An arginine stands out on a proline-rich loop of today's target, a DUF4902 domain-containing protein from Sphaerotilus. Beside that loop lie a helix and a sheet studded with glutamates, and our binder is a nanobody that spans them.

The target sequence: MSSETLRTALHEARLLGADRPWTPPTPATEAEAERLLALLATEPAWPPGEIEVQPDGAIHLGWEAGERGWVTLSVDGHALLTHSAVIDGDEYTLAEPWDGRSLTDWAAEVLRRLWAQPAQPGRTGDSPGAQPKAT

The starting nanobody: QVQLVESGGGLVQPGGSLRLSCAASGFSFRRYWFYWVRQAPGKGPEWLSHMDVLFGITKYTDSVKGRFTISRDNAKNTLYLQMNSLKPDDTAVYYCVAQKGFSSRRDYWGQGTQVTVSS

The predicted pose of the binder on its target:
């Protein structure tokens, strides 16, 4: 299903890109996107909410978590895994060298943070005095 | 949802300058690829420039390269088009367009602002 969803996104890009500046994804970019989807298939963040071909030929995978924020992962055929994210008001952006064997450290970390439970103010730990609640 | 509002158009003499603004609301500004597009009466749209959402990389068509500059202010959710050395051929309605990628359901257009370059 993920390969079919990627192929649909590529087809739509060719139809819409005919009338505007664009660079088609290279075969290397497509291979990196397929590899990234395969790695993500076993992650708690599976599936991405969207797969989008970009006007510069990059392929983005996106996740949204409402008011908490969002994460985008991007591949462009140059053996880099790039992320951009806003999570609880904090901004993250980095391109990391990538061999396609696993998620890069920061790509995995921003996905983990997007879905992680927010820090709890006070919990009742081992002490009776600890408190309370936050949202 | 996403809303885009252009402003800053007007009448200017050849050789003059204008700065267009595109105020965006209803979305995370960093998630979108942005274009400036113009349409002269009786002509099809001309896609002038775009800005990469992740790194702010810009590209321009040859007709405006060196004269027009796209920029953004993330704190204000605003995109700008600085237009210098304007020519009568630049007369058009200018639109800001937001796109998440090549999804046919994700292009958002403003209502446009008129630029007229005339003596």
């Amino acid at each position: 299903m993920s390969s079919e969803t990627l192929r649909t996104a590529l087809h739509e890009a060719r139809l819409l890109g005919a009338d505007r500046p664009w660079t088609p994804p290279t075969p290397a970019t497509e291979a990196e996107a397929e590899r990234l989807l395969a790695l993500l298939a076993t992650e708690p963040a599976w599936p991405p909410g969207e797969i989008e071909v970009q006007p510069d030929g990059a392929i983005h995978l996106g996740w949204e978590a409402g008011e908490r924020g969002w994460v985008t992962l991007s591949v462009d055929g140059h053996a880099l895994l790039t992320h951009s994210a806003v999570i609880d008001g904090d901004e993250y952006t980095l391109a990391e060298p990538w061999d396609g064997r696993s998620l890069t450290d920061w790509a995995a970390e921003v996905l983990r943070r997007l879905w992680a439970q927010p820090a709890q103010p006070g919990r009742t730990g081992d002490s009776p005095g600890a408190q309370p609640k936050a949202t | 949802q996403v809303q885009l509002v252009e402003s800053g158009g007007g009448l200017v003499q050849p050789g003059g300058s204008l700065r267009l603004s595109c105020a965006a609301s209803g979305f995370s500004f960093r998630r979108y690829w942005f274009y400036w597009v113009r349409q002269a009466p009786g002509k099809g749209p001309e896609w002038l420039s775009h800005m990469d959402v992740l790194f702010g990389i810009t590209k321009y068509t040859d007709s405006v390269k060196g004269r027009f500059t796209i920029s953004r202010d993330n704190a204000k959710n605003t995109l700008y088009l600085q237009m210098n050395s304007l020519k009568p051929d630049d007369t058009a309605v200018y639109y800001c367009v937001a796109q998440k990628g090549f999804s046919s359901r994700r292009d958002y257009w403003g209502q446009g602002t008129q630029v007229t370059v005339s003596s």

Every structure here is a prediction, and each verdict on binding is computed from those structures, never measured. Numbering runs sequentially along each chain, with no antibody scheme. Changes are always in the binder, and each variant is built on and compared with the working design, our best so far.

We begin with K100→H in CDR3, where the lysine forms salt bridges with target E50 and E64. Predicted affinity turns out essentially unchanged. Histidine only grazes target E50 and E52, so those bridges seem dispensable here. The starting nanobody remains our working design.

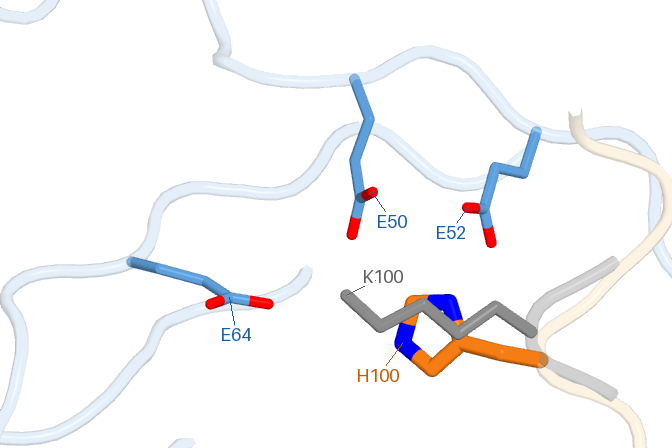
K100→H near target E50, E52 and E64, with the old side chain gray, the new one orange and target residues blue. In every panel, a dashed line is a polar contact in that particular model; the text follows the consensus of the predictions, so the two can differ.

Now take F55→P in CDR2, whose ring rests against target T82 and T93. The modelled complex appears less stable, and no reliable pose emerges. Proline may cover too little of the sheet, or bend this turn awkwardly. We keep phenylalanine.

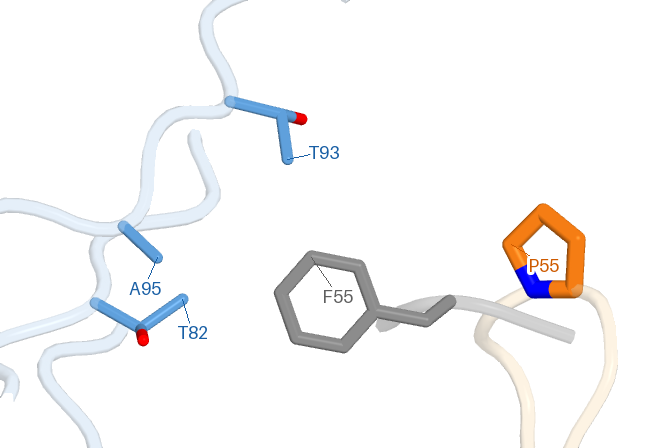
F55→P beside target T82, T93 and A95.

Q99→Y replaces a CDR3 glutamine that hydrogen-bonds to that loop arginine, target R20. The predicted grip loosens, and the binder's placement becomes uncertain. A rigid ring may fit poorly where a slender polar chain sat, so glutamine stays.

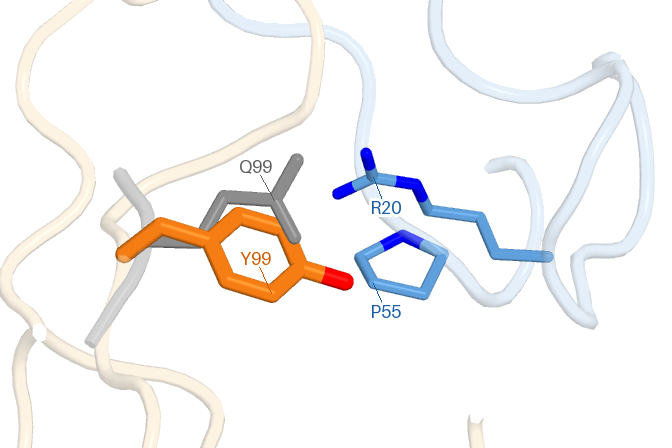
Q99→Y with target R20 and P55.

Next comes Y35→K + H50→T + D107→G. The tyrosine leans on target P55, the histidine brushes target P21, and the aspartate pairs with target R20. Together they weaken computed binding sharply, leaving no trustworthy pose. Removing an acid and adding a base near that arginine could be costly, though no single change can be blamed. We drop them.

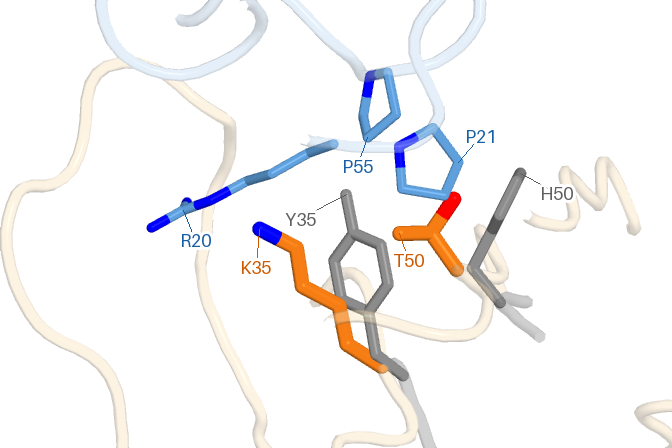
Y35→K + H50→T near target R20, P21 and P55.

In F34→M + D52→N + I57→S, only the aspartate starts with a steady neighbour on the target: D56, another negative charge. The predicted consequence is stronger binding. Binder N52 now hydrogen-bonds to D56, while the other two positions stay out of contact. Trading repulsion for a hydrogen bond is the likeliest explanation, although it is not tested alone. All three enter the working design.

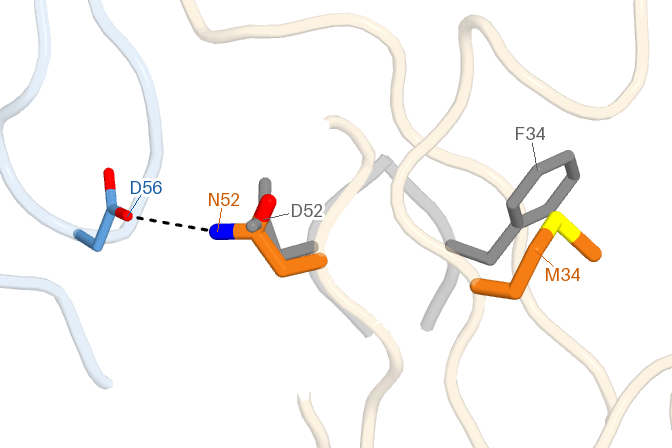
D52→N and F34→M, shown with target D56.

Consider Q99→W + F102→Y + S104→W. Here the glutamine skims target R20 and P55, and the serine skims target L16. The phenylalanine nestles among target A13, L16, G17, R20, W22, V53, Q54 and P55, with a backbone hydrogen bond to that valine. For predicted binding, the set is detrimental. Binder W99 lies against R20 and W104 finds no lasting partner. Y102 keeps the backbone bond but loses packing on target G17, R20 and V53, perhaps because a hydroxyl suits this largely nonpolar pocket poorly. None is kept.

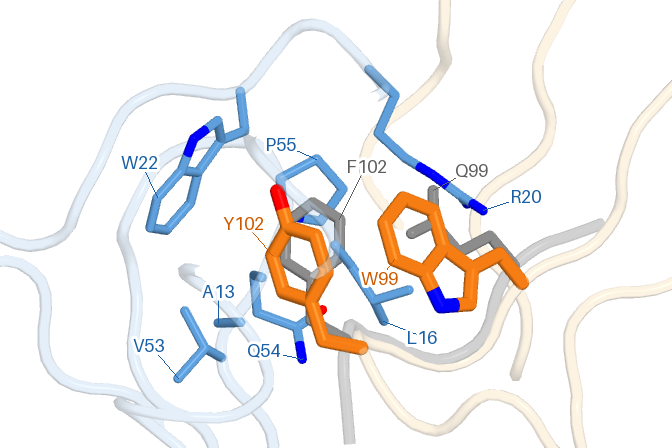
F102→Y + Q99→W among target A13, L16, R20, W22, V53, Q54 and P55.

R31→K alters a CDR1 arginine that bridges to target E50 and E64 and lies against target W70. Computed affinity comes out lower, with no convincing pose. Since the charge is retained, arginine's reach and flat guanidinium group probably matter. Arginine stays.

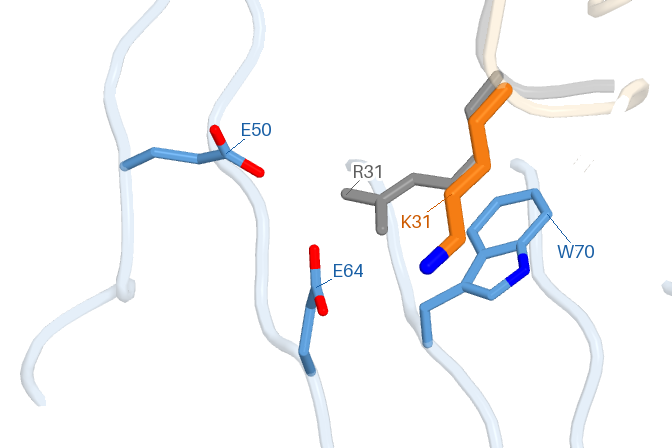
R31→K laid onto the earlier design's pose, with target E50, E64 and W70.

Then we have V53→L + F55→M + K100→R. The binder's valine grazes target Q54 and H60, the phenylalanine covers target T82 and T93, and the lysine pairs with target E50 and E64. The modelled complex appears about as stable as the working design. Arginine preserves both bridges, but leucine and methionine make no steady contact, and binder N52 loses its hydrogen bond. The contacts do not explain why this costs so little. We carry nothing forward.

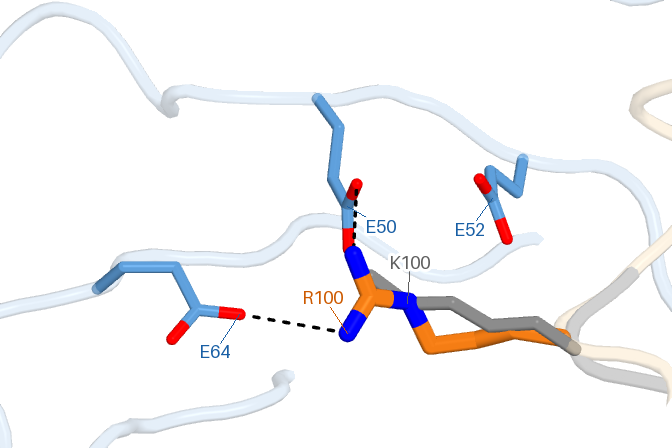
K100→R facing target E50, E52 and E64.

L54→N swaps a CDR2 leucine that sits against target H60. The predicted grip neither tightens nor loosens appreciably. Asparagine just brushes target S84, suggesting that the leucine's packing contributes little. The working design stands.

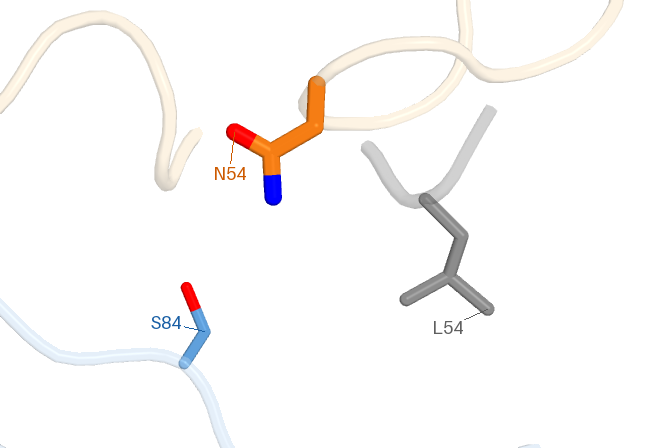
L54→N near target S84, with the old binder laid onto the new pose.

With V53→D + K100→Y + G101→R, we change the valine skimming target Q54 and H60, the lysine paired with target E50 and E64, and a glycine grazing target V53 and Q54. The combination is predicted to weaken binding. Tyrosine hydrogen-bonds to both glutamates, arginine bridges to E50, and aspartate has no steady partner. However, binder N52 loses its bond and F102 its packing on target V53. Replacing glycine may disturb the neighbouring phenylalanine, though that change is not isolated. We set these aside.

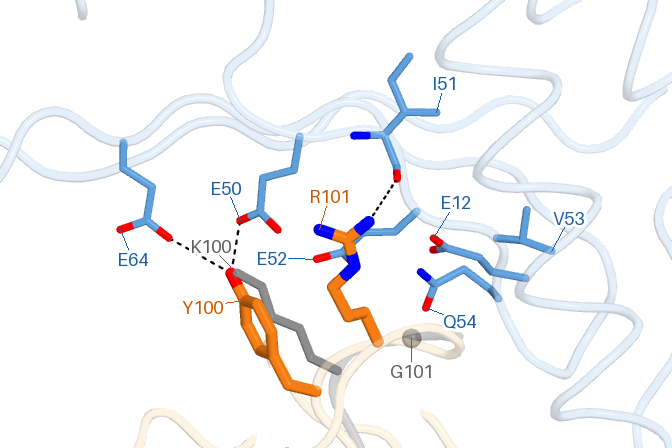
K100→Y + G101→R around target E50, E52, V53, Q54 and E64.

V53→P revisits that binder valine, with its faint touch on target Q54 and H60. The result is much stronger predicted binding. Proline itself makes no steady contact. Elsewhere, binder W47 gains a hydrogen bond to the backbone of target D19 and binder K100 a salt bridge to target E52, while some packing on the sheet disappears. Proline restricts the backbone, so it plausibly holds CDR2 in a favorable shape. It joins the working design.

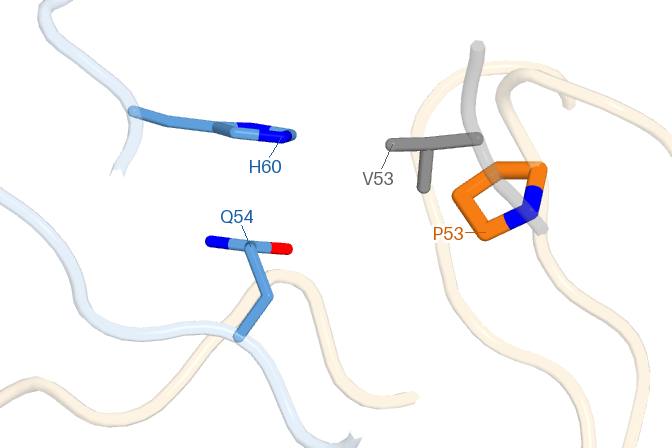
V53→P beside target Q54 and H60.

Now to W33→K + N52→H + F102→I. The tryptophan lies across target Q54, P55 and D56, the asparagine bonds to D56, and the phenylalanine fills its pocket. As far as modelled binding goes, this is severely detrimental, and no dependable pose remains. Losing two aromatic anchors probably hurts, but we cannot apportion the effect. We discard the set.

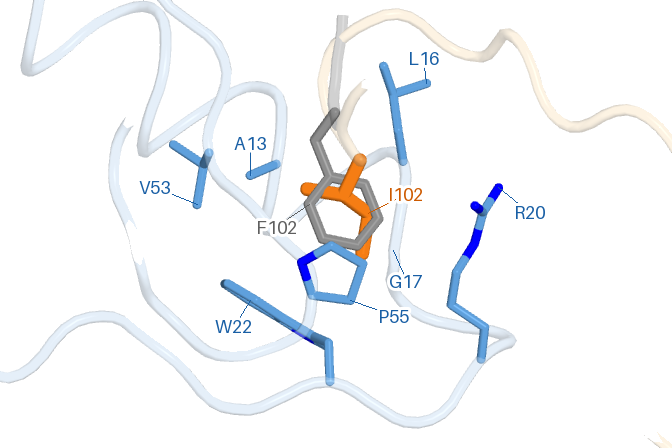
F102→I amid target A13, L16, G17, R20, W22, V53 and P55.

F55→G removes the ring now resting on target T82. Predicted affinity falls. Glycine has no steady contact, and binder W47 and N52 lose their hydrogen bonds, despite some new contacts elsewhere. A bulky side chain here may help seat CDR2, so phenylalanine remains.

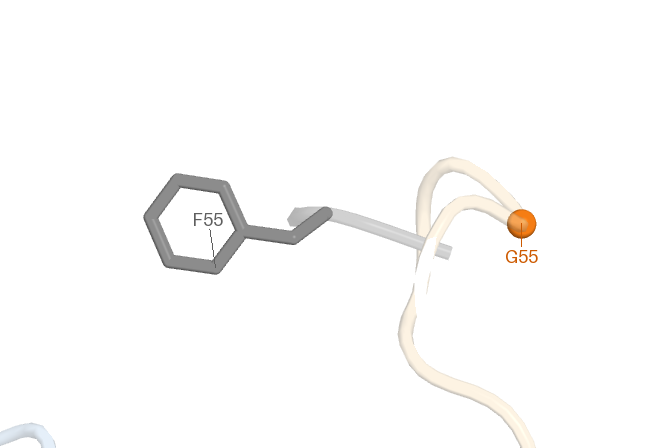
F55→G with the old binder laid onto the new pose and no target residue close enough to draw.

R31→N shortens the arginine that now pairs with target E64 and lies on target W70. The computed complex appears far less stable, and its pose is unresolved. Asparagine offers neither charge nor reach, which may explain why the loss looks larger than with lysine. We retain arginine.

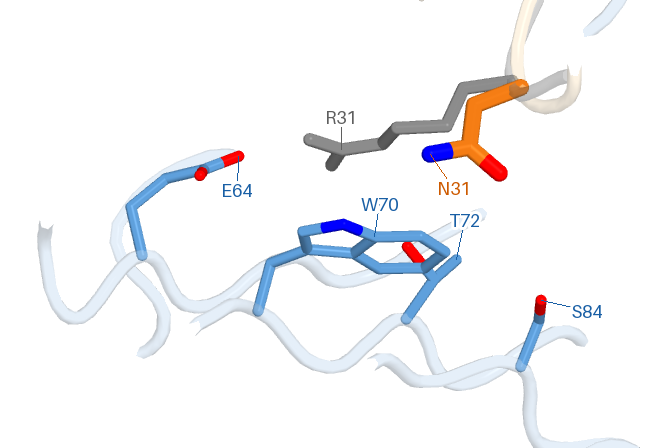
R31→N laid onto the earlier design's pose, with target E64, W70, T72 and S84.

In L54→S + F102→L + D107→E, the leucine starts against target T82, the phenylalanine in its pocket and the aspartate paired with target R20. The modelled grip loosens greatly. Serine loses contact and glutamate keeps the bridge. Binder L102 holds the backbone bond but no longer packs against target G17, R20 or V53. An underfilled pocket is a plausible cause among several. None goes forward.

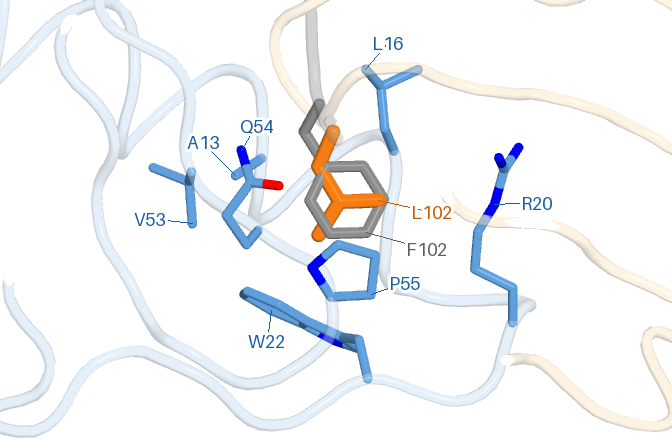
F102→L among target A13, L16, R20, W22, V53, Q54 and P55.

R31→W + K100→Y + R105→H replaces three basic residues, paired respectively with target E64, with E50 and E52, and with E50. The predicted effect is to weaken binding substantially. Tryptophan still lies on target W70, but all those salt bridges vanish, probably leaving the acidic patch without enough countercharge. The working design is unchanged.

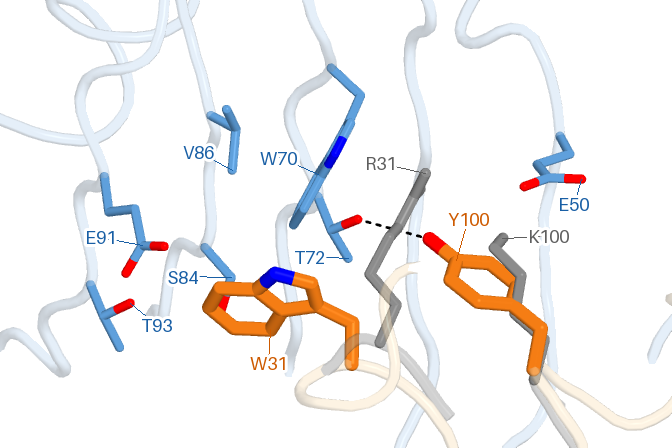
R31→W + K100→Y near target E50, W70, V86 and E91.

The best design overall therefore carries F34→M + D52→N + V53→P + I57→S. It has a confidently modelled interface and is predicted to bind far better than the start.

Its sequence: QVQLVESGGGLVQPGGSLRLSCAASGFSFRRYWMYWVRQAPGKGPEWLSHMNPLFGSTKYTDSVKGRFTISRDNAKNTLYLQMNSLKPDDTAVYYCVAQKGFSSRRDYWGQGTQVTVSS

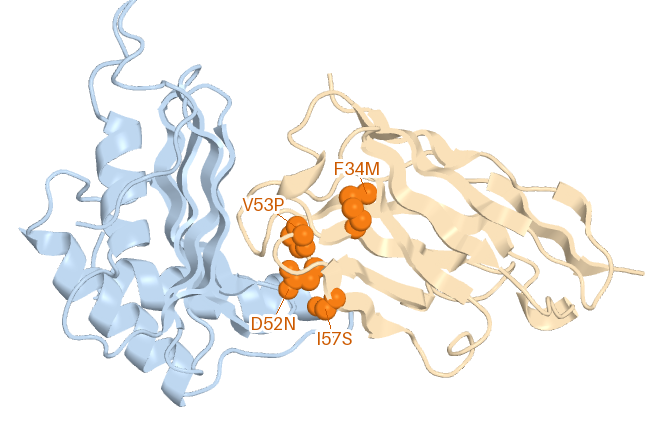
The whole final complex, with the target pale blue, the binder pale orange and side chains that differ from the start as orange spheres.

So what does this target want? The predictions favor phenylalanine at binder position 102, in the pocket by target L16 and W22, and tryptophan at 33 over target P55, though both are changed only in combinations. They favor arginine at 31, reaching target E64 and W70, and further positive charge toward target E50 and E52, with some latitude at 100. Target R20 is well served by binder Q99, D107 and W47. In CDR2, they favor a neutral hydrogen-bonding partner at 52, proline at 53 and a bulky residue at 55, while 54 is more forgiving.

They argue against shortening R31, putting large rings at 99, placing glycine or proline at 55 and stripping several positive charges at once. An acid facing target D56 is probably best avoided too.